# Nanobody substitutions against a HicB family antitoxin

The target is a HicB family antitoxin from a toxin-antitoxin system of Pseudomonadota.

Target sequence: MSNTMTYRGYTASLTLDPEDKVIVGRVDDVDDIIMFHAENMVEFEANFHQIVDDYIVACQALGGMPEVPARSKLALP

Starting nanobody sequence: DVQLVESGGGSVQAGGSLRLSCAASGKISDFHAIGWFRQAPGKEREGVAAGLTTGRFPYYADSVKGRFTVSLDNAENTVYLQMNSLKPEDTALYYCAASRAPAGVLFLPQFYDYWGQGTQVTVSS

The two are predicted to dock like this:
Amino acid sequence: MSNTMTYRGYTASLTLDPEDKVIVGRVDDVDDIIMFHAENMVEFEANFHQIVDDYIVACQALGGMPEVPARSKLALP
Amino acid sequence: DVQLVESGGGSVQAGGSLRLSCAASGKISDFHAIGWFRQAPGKEREGVAAGLTTGRFPYYADSVKGRFTVSLDNAENTVYLQMNSLKPEDTALYYCAASRAPAGVLFLPQFYDYWGQGTQVTVSS
């Protein structure tokens, strides 16, 4: 099983932090530093989905487009 | 209500140092993200240094890497920003910000719910 998750075209990497006993996630291949954490995988996935949804909304509210990883841009027809 | 209060700002000559403090009225460990932002006159507020409270890996803007250091003192409910080798372009109003959400975009101000009043840093040449 890879240490990544994908949602709405964003991929996140997972890292265990054994000292704090949390799972830390960061969205890959974007300049914005999008991070989240959780104590288990169910919460981790939920937090990942929520931050991606919130990021897209925040970018749209500012009149811009959300940053999209380069590999996701090639999926347009 | 959680309150954040910055202190330690002031005037200093280029090359000098200042240490900013951000005292929280609640437990800092109840926040998931802490950040320092700054705003110079006529410019947008920009992230300086930020990180997850549980991750222990602060991120820095390229313009301040190697000169600024963030530290967190959970016992004192205080976040510090040590600013060394200050330059005139560091002149700004500096804000401490925090979020209780377990997720965020570290350098986007809209992802922070709690803000201090700001402390002025002025660096003369």

Every structure and every outcome described here is a model's prediction, not a laboratory measurement.

## Y59->W

What happens when Y59, in the CDR2 of the nanobody, is exchanged for the larger aromatic tryptophan? This mutant is predicted to bind more weakly, so the baseline stays as it is. In the baseline, binder Y59 hydrogen-bonds to target R26 and lies against target R26, I33 and M35, a patch formed by two strand residues and a loop isoleucine. W59 still touches R26 and I33, but the hydrogen bond and the contact with M35 are gone. The bulkier ring system probably fits this spot less well than tyrosine does.

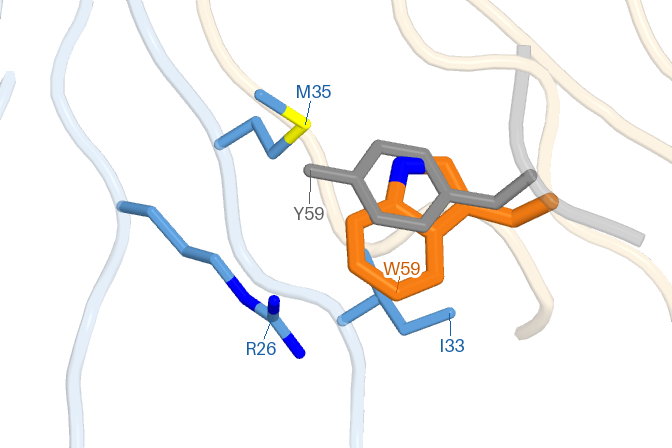
Close-up of Y59->W, with the old side chain in gray, the new one in orange and target residues R26, I33 and M35 in blue. Each close-up shows one of several predicted models, with close polar atoms joined by dashes; the description keeps to bonds found in a majority of the models.

## F107->Y with L108->P

Can two neighbors in CDR3 change together, F107 to tyrosine and L108 to proline? The pair is predicted to be strongly deleterious, and the baseline is kept. Before the change, binder F107 sits against target I33, in a loop, and binder L108 against target Y55, in a helix. For the mutant, the model finds no binding arrangement it trusts, so there are no new contacts to compare. Proline restricts the backbone and may disturb the loop, but the two substitutions arrive together and their effects can't be separated.

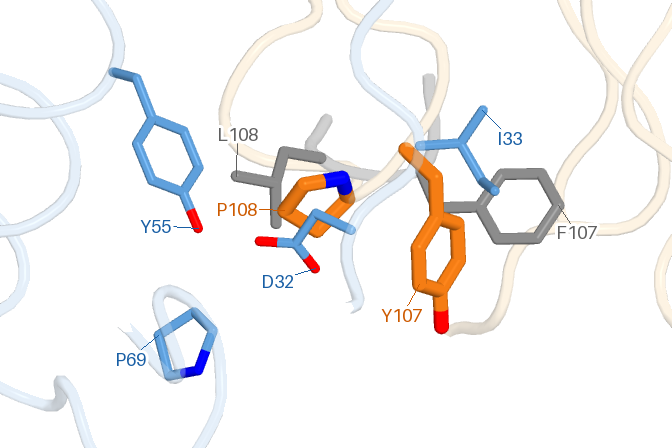
Close-up of F107->Y and L108->P, with target residues D32, I33, Y55 and P69.

## P102->F

Would a large aromatic side chain serve at P102, near the start of the CDR3 contact region? Predicted affinity decreases by a wide margin, and P102 stays in the baseline. The proline shares a backbone-to-backbone hydrogen bond with target H37 and rests against target N47, a helix residue. F102 keeps the backbone bond and leans on H37 instead, losing its contact with N47. Phenylalanine is much bulkier than proline and may crowd the site, though the contacts alone don't account for so large a drop.

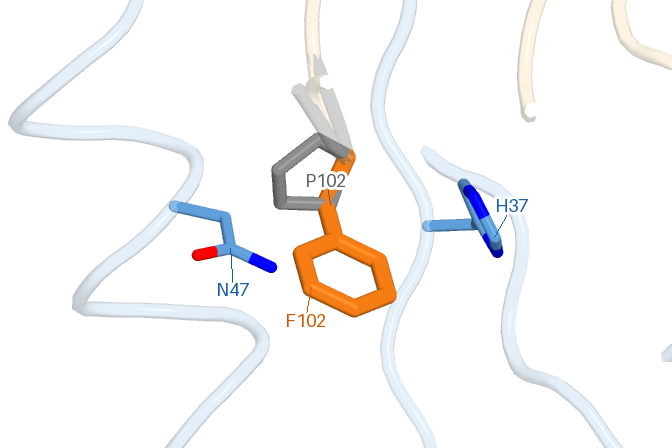
Close-up of P102->F, with target residues H37 and N47.

## V105->L with F111->P

What if V105 becomes leucine while F111, further along CDR3, becomes proline? This double mutant is predicted to bind far more weakly, and neither substitution is carried forward. In the baseline, binder V105 touches target D32, I34 and Y55, while binder F111 lies against target I51, D54 and A58 on the helices. No trustworthy arrangement is predicted for the mutant. Replacing F111 removes a broad aromatic surface, which may contribute, but this pair can't show how much of the loss belongs to either position.

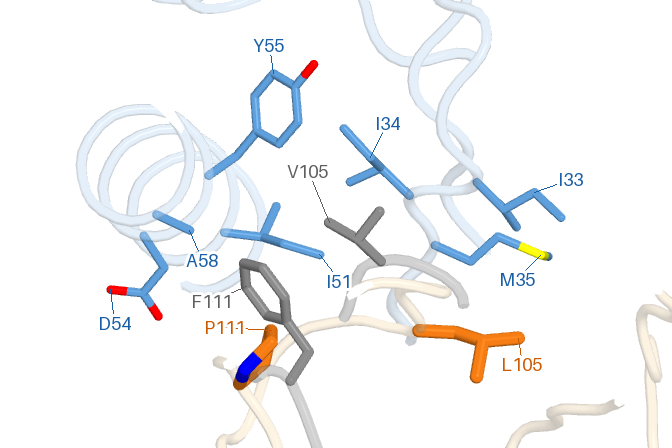
Close-up of V105->L and F111->P, with target residues I33, I34, M35, I51, D54, Y55 and A58.

## G104->I

Position 104 in CDR3 is a glycine with no side chain to offer. Does isoleucine do better there? The substitution is predicted to boost binding, and I104 becomes part of the baseline. Binder residue 104 pairs with target M35 through a backbone-to-backbone hydrogen bond both before and after the change. The listed gain is next door, where binder V105 now also reaches target I51. Isoleucine is less flexible than glycine, so it may help hold this stretch of the loop in place.

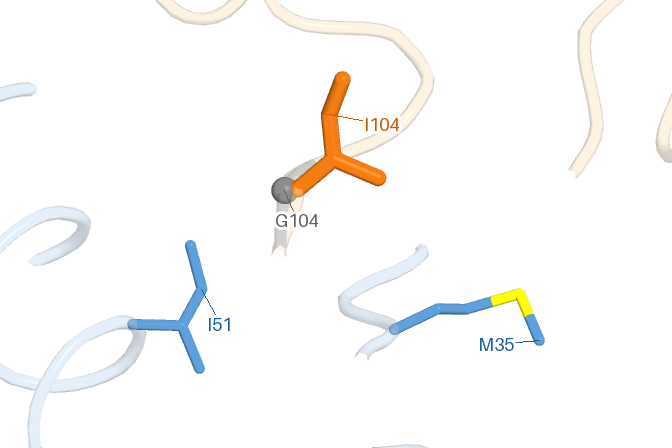
Close-up of G104->I, with target residues M35 and I51.

## L52->Q with L106->T

How does the new baseline respond when two leucines become polar, L52 to glutamine in CDR2 and L106 to threonine in CDR3? The pair is predicted to diminish binding, and both leucines stay.

Binder L52 had been resting on target M35, but Q52 makes only slight contact with target H37. Binder L106 had joined target I33 by a backbone-to-backbone hydrogen bond and covered both I33 and M35. T106 instead uses its side chain to hydrogen-bond to the backbone of I33. The whole binder also shifts. A103 gains contact with target H37, and I104 with target I34 and I51, but H32 loses its hydrogen bond and packing with H37, and P102 loses its backbone bond to the same residue. Giving up hydrophobic cover is a plausible cause, but the share of each substitution is unknown.

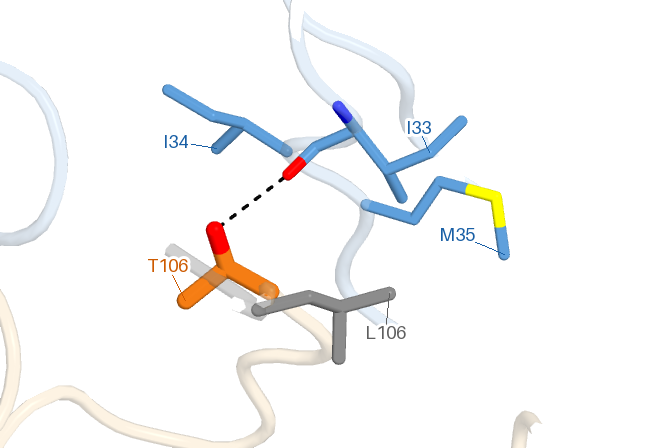
Close-up of L106->T, with target residues I33, I34 and M35.

## Y59->F

Does Y59 in CDR2 need its hydroxyl group? Phenylalanine tests this by keeping the ring and removing only the OH. The substitution is predicted to be neutral, and tyrosine remains in the baseline. F59 loses the hydrogen bond to target R26 but still lies against target R26, I33 and M35, just as Y59 does. The aromatic ring therefore seems to matter more here than the hydrogen bond. That reading also fits the weaker tryptophan mutant, which lost its contact with M35.

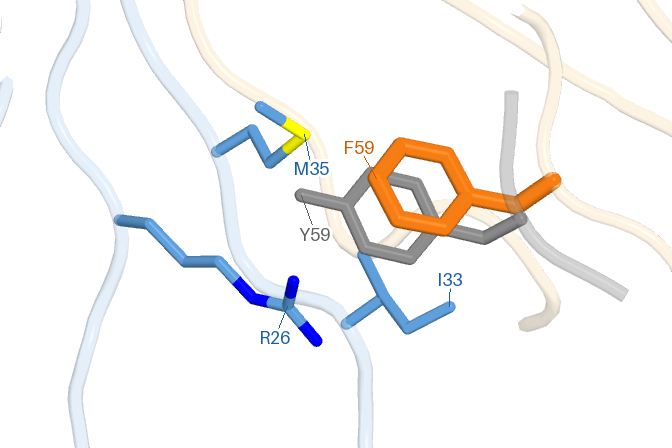
Close-up of Y59->F, with target residues R26, I33 and M35.

## R56->K

Can lysine stand in for R56, the positively charged CDR2 residue that faces an acidic part of the target? Predicted binding stays about level, so the baseline is unchanged. In the current baseline, binder R56 forms salt bridges with target D17, E19 and D20 and also packs against E19. K56 keeps the salt bridges with D17 and E19 but not the one with D20. Both side chains carry a positive charge, which probably explains why the exchange is tolerated.

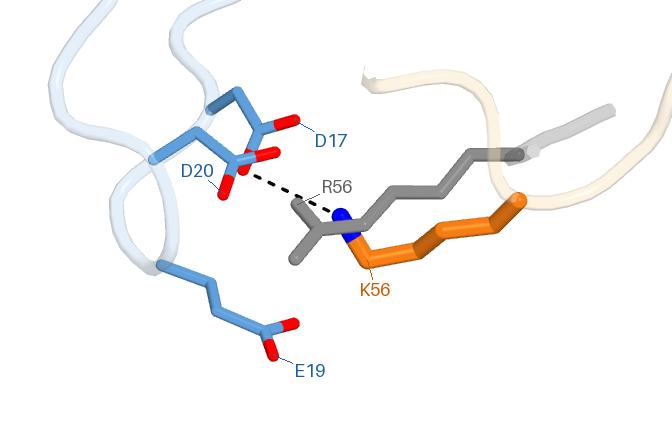
Close-up of R56->K, with target residues D17, E19 and D20.

## A103->P

What does proline do at A103, in the middle of the CDR3 contact region? Predicted affinity falls sharply, and alanine is retained. Binder A103 is a small residue tucked against target F36, in a strand, and target I51, in a helix. P103 has no lasting contact with the target. Its neighbor P102 also loses its backbone bond to target H37 and its packing against H37 and N47. Elsewhere, L52 gains contact with target F36 and H37, and I104 with target D54, yet these don't make up for the loss. Proline's rigid backbone probably doesn't suit the shape of the loop here.

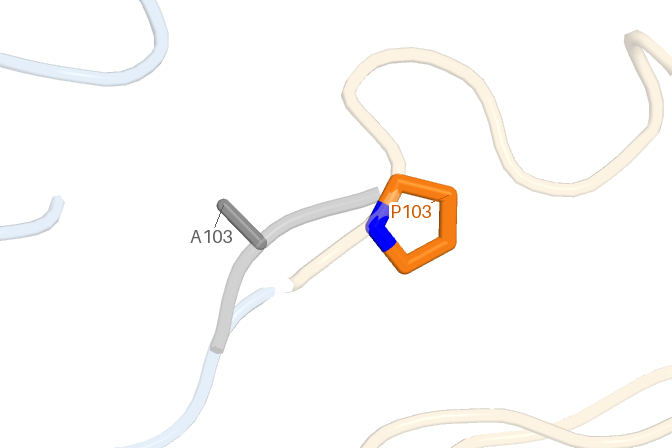
Close-up of A103->P, with the old binder laid onto the new pose and no target residue close enough to be drawn.

## R56->Q with I104->F

What if R56 gives up its charge to become glutamine while I104 becomes phenylalanine? This mutant is predicted to bind more weakly, and the baseline keeps both original residues. Q56 holds none of the salt bridges that binder R56 makes with target D17, E19 and D20. F104 preserves the backbone bond with target M35 and even adds packing against it, but binder V105 loses its contact with target I51. Losing a positive charge opposite three acidic residues is a likely part of the cause, although the pair leaves the contribution of I104->F open.

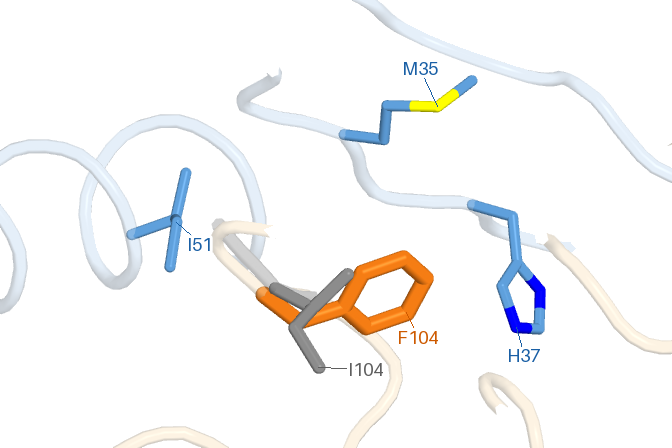
Close-up of I104->F, with target residues M35, H37 and I51.

## H32->K with T54->Y

Is there something to gain from changing H32 in CDR1 to lysine and T54 in CDR2 to tyrosine? Together they are predicted to bind more tightly, and both enter the baseline.

Binder H32 had both a hydrogen bond and packing with target H37, while K32 keeps only the packing. The larger change is at position 54. T54 had touched only target D20, whereas Y54 spreads over target V24, M35, F36 and H37, all in strands. The backbone of P102 gains a hydrogen bond to H37, though P102 no longer packs against that residue, and Y59 loses its contact with M35. The broad aromatic surface of Y54 is a reasonable explanation for the gain, but this pair alone doesn't prove it.

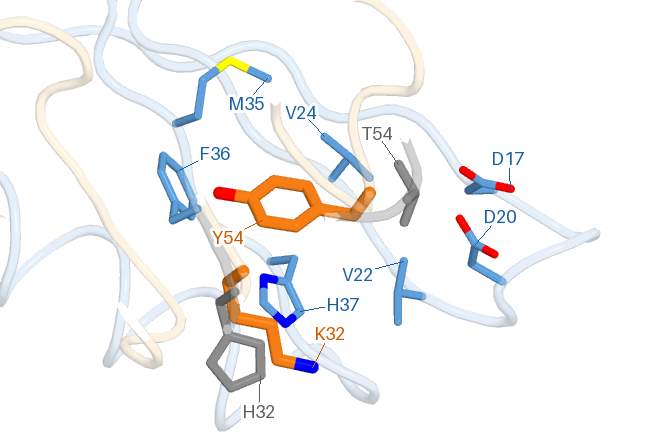
Close-up of T54->Y and H32->K, with target residues D17, D20, V22, V24, M35, F36 and H37.

## R100->N

Does it matter what sits at R100, at the edge of CDR3? Exchanging it for asparagine is predicted to be neutral, and the baseline keeps arginine. Neither R100 nor N100 has a steady contact with the target. With nothing at the interface to lose, a flat result is what one would expect, even though a positive charge is removed.

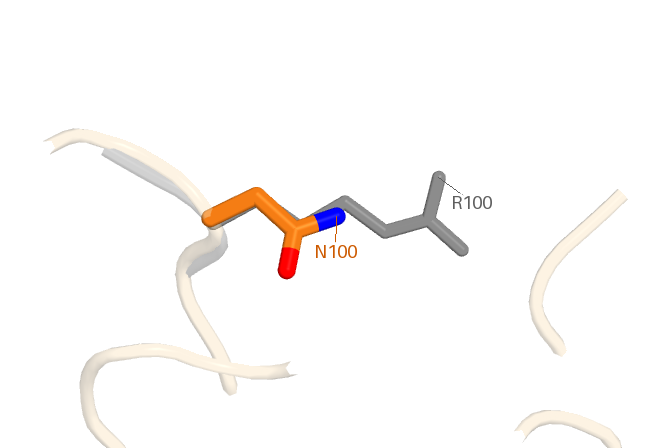
Close-up of R100->N, with no target residue close enough to be drawn.

## I104->P with L108->I

Can CDR3 accept proline at I104 together with isoleucine at L108? The double mutant is predicted to be strongly deleterious, and the baseline is unchanged. Binder I104 bonds backbone to backbone with target M35, and binder L108 rests against target Y55. Once both are replaced, the model offers no arrangement it is sure of. Proline has no backbone NH, so it may upset the pairing at position 104, but L108->I is untested on its own.

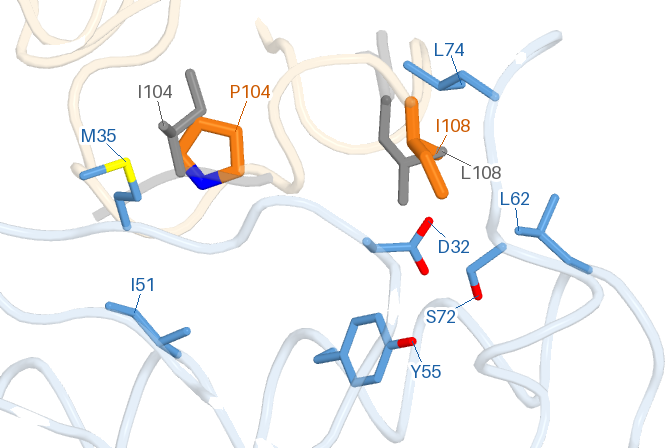
Close-up of I104->P and L108->I, with target residues D32, M35, I51, Y55, L62, S72 and L74.

## L52->T

L52 in CDR2 lies against target M35. What if this leucine is trimmed to threonine? Predicted affinity increases, and T52 joins the baseline. The smaller side chain still touches M35. Nearby, binder Y59 recovers two contacts, its hydrogen bond to target R26 and its packing against M35. Threonine is smaller than leucine, so it may leave Y59 more room to settle on the methionine.

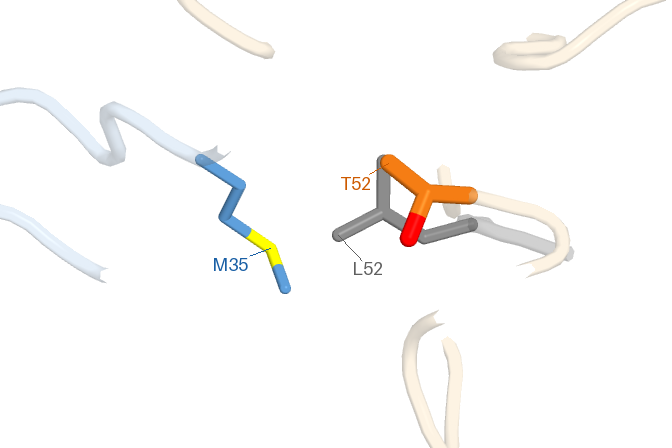
Close-up of L52->T, with target residue M35.

## A103->P, on the updated baseline

With four positions now different from the start, does A103 tolerate proline any better? It doesn't: the mutant is again predicted to bind far more weakly, and alanine stays. P103 once more loses the contacts that A103 makes with target F36 and I51, and the binder shifts as a whole. K32 comes away from target H37, Y54 from V24, and Y59 loses its hydrogen bond to R26. R56 gains a salt bridge and packing with target D20, and I104 touches D54, without rescuing the result. The same inference holds as before, that a rigid proline suits this point in the loop poorly.

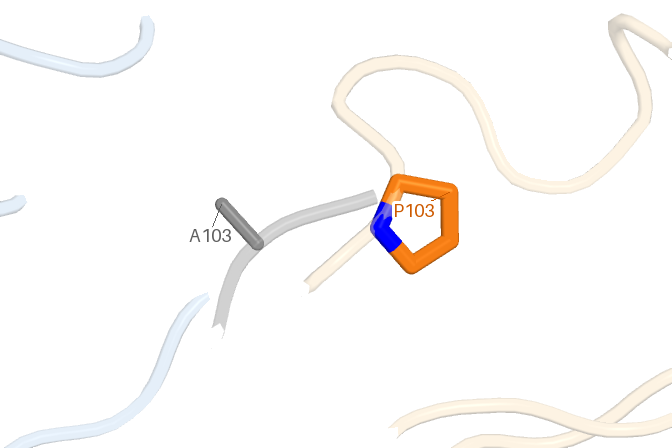
Close-up of A103->P, with the old binder laid onto the new pose and no target residue close enough to be drawn.

## Y54->G

How much does the tyrosine at position 54 contribute? Glycine removes its side chain entirely. This substitution is predicted to diminish binding, so Y54 remains. In the baseline, binder Y54 covers target V24, M35, F36 and H37, and its side chain hydrogen-bonds to the backbone of M35. G54 has only a backbone hydrogen bond to target D20. Losing the aromatic surface is the likely cause, which supports the idea that Y54 contributed to the earlier gain made alongside H32->K.

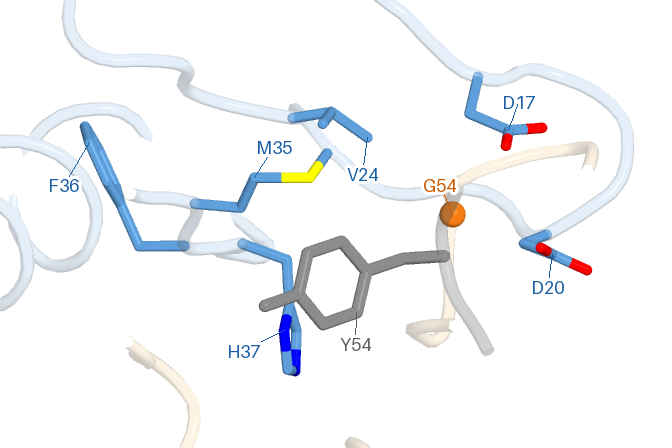
Close-up of Y54->G, with target residues D17, D20, V24, M35, F36 and H37.

## T52->N

If threonine works at position 52, would asparagine, another small polar residue, work as well? The mutant is predicted to bind more weakly, and T52 is kept. N52 has very little contact with target M35. Binder Y54 suffers too, losing both its packing against M35 and its hydrogen bond to that residue's backbone. Asparagine lacks threonine's methyl group and is more polar, so it is probably a poorer partner for methionine.

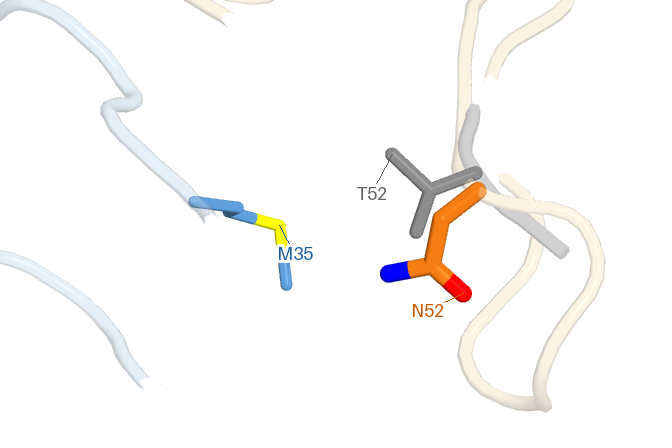
Close-up of T52->N, with target residue M35.

## P102->H

Phenylalanine fared badly at P102. Does histidine, a smaller and more polar ring, do the same? This time the substitution is predicted to be neutral, and proline stays in the baseline. H102 keeps the backbone-to-backbone bond with target H37, adds a side-chain hydrogen bond to H37 and packs against it. In exchange, it gives up the contact with target N47 and the other hydrogen bond from the backbone of P102. Since F102 also lost N47, that loss alone can't explain the phenylalanine result. Histidine's ability to hydrogen-bond may be what compensates here.

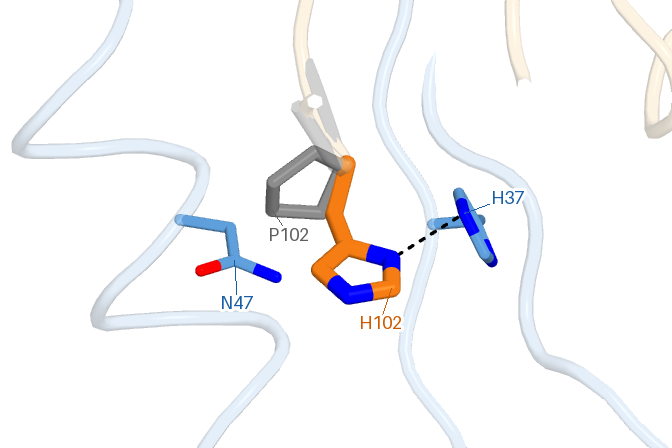
Close-up of P102->H, with target residues H37 and N47.

## Y59->F, on the updated baseline

Now that Y59 has regained its hydrogen bond to target R26, is its hydroxyl group worth more than before? Apparently not, as phenylalanine is again predicted to be neutral, and the baseline keeps Y59. F59 loses the hydrogen bond but rests against target R26, while holding its place on I33 and M35. As in the earlier test, the preserved aromatic packing probably carries most of the value.

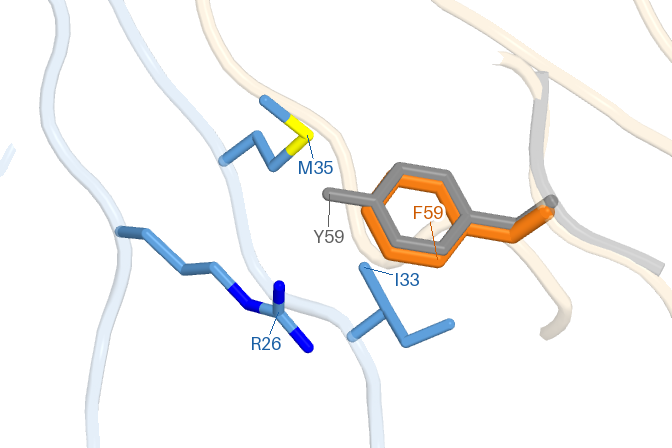
Close-up of Y59->F, with target residues R26, I33 and M35.

## The best design and what this target wants

The best design is the baseline reached with L52->T. It carries four substitutions relative to the start, H32->K, L52->T, T54->Y and G104->I, and is predicted to bind far more tightly than the starting nanobody.

Final nanobody sequence: DVQLVESGGGSVQAGGSLRLSCAASGKISDFKAIGWFRQAPGKEREGVAAGTTYGRFPYYADSVKGRFTVSLDNAENTVYLQMNSLKPEDTALYYCAASRAPAIVLFLPQFYDYWGQGTQVTVSS

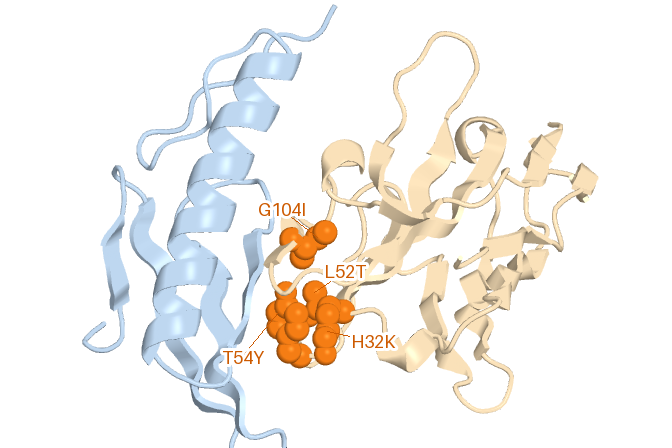
The whole final complex, with the target in pale blue, the binder in pale orange and the side chains that differ from the start as orange spheres.

The predictions favor a binder that covers the target's exposed strand around M35, F36 and H37 while CDR3 reaches across to the helices at I51, D54, Y55 and A58.

In CDR2, position 54 favors a broad aromatic side chain, since tyrosine covers the strand and glycine loses that cover. Position 59 also wants an aromatic ring, but one of moderate size. Tyrosine and phenylalanine perform alike, while tryptophan is weaker. At position 52, threonine is preferred over both leucine and asparagine, which suggests a small side chain that keeps some hydrophobic character. Position 56 faces target D17 and E19 and accepts either arginine or lysine. An uncharged glutamine looks risky there, although it was tried only together with I104->F.

In CDR3, the backbone bonds to target I33, M35 and H37 run through nearly every arrangement the model trusts. Isoleucine is favored over glycine at position 104. Position 103 favors a small alanine, and proline there is strongly disfavored on both baselines. Position 102 accepts proline or histidine but not phenylalanine. Hydrophobic residues at 105, 106, 108 and 111 make contacts worth keeping, though each was changed only as part of a pair, so their separate importance is unsettled. The same caution applies to F107, and to the lysine at position 32 in CDR1.

The clearest thing to avoid is new proline in the contact region of CDR3. Every mutant that introduces one is predicted to lose heavily, although only A103->P shows this on its own. Position 100, which doesn't touch the target, appears free to vary, at least to asparagine.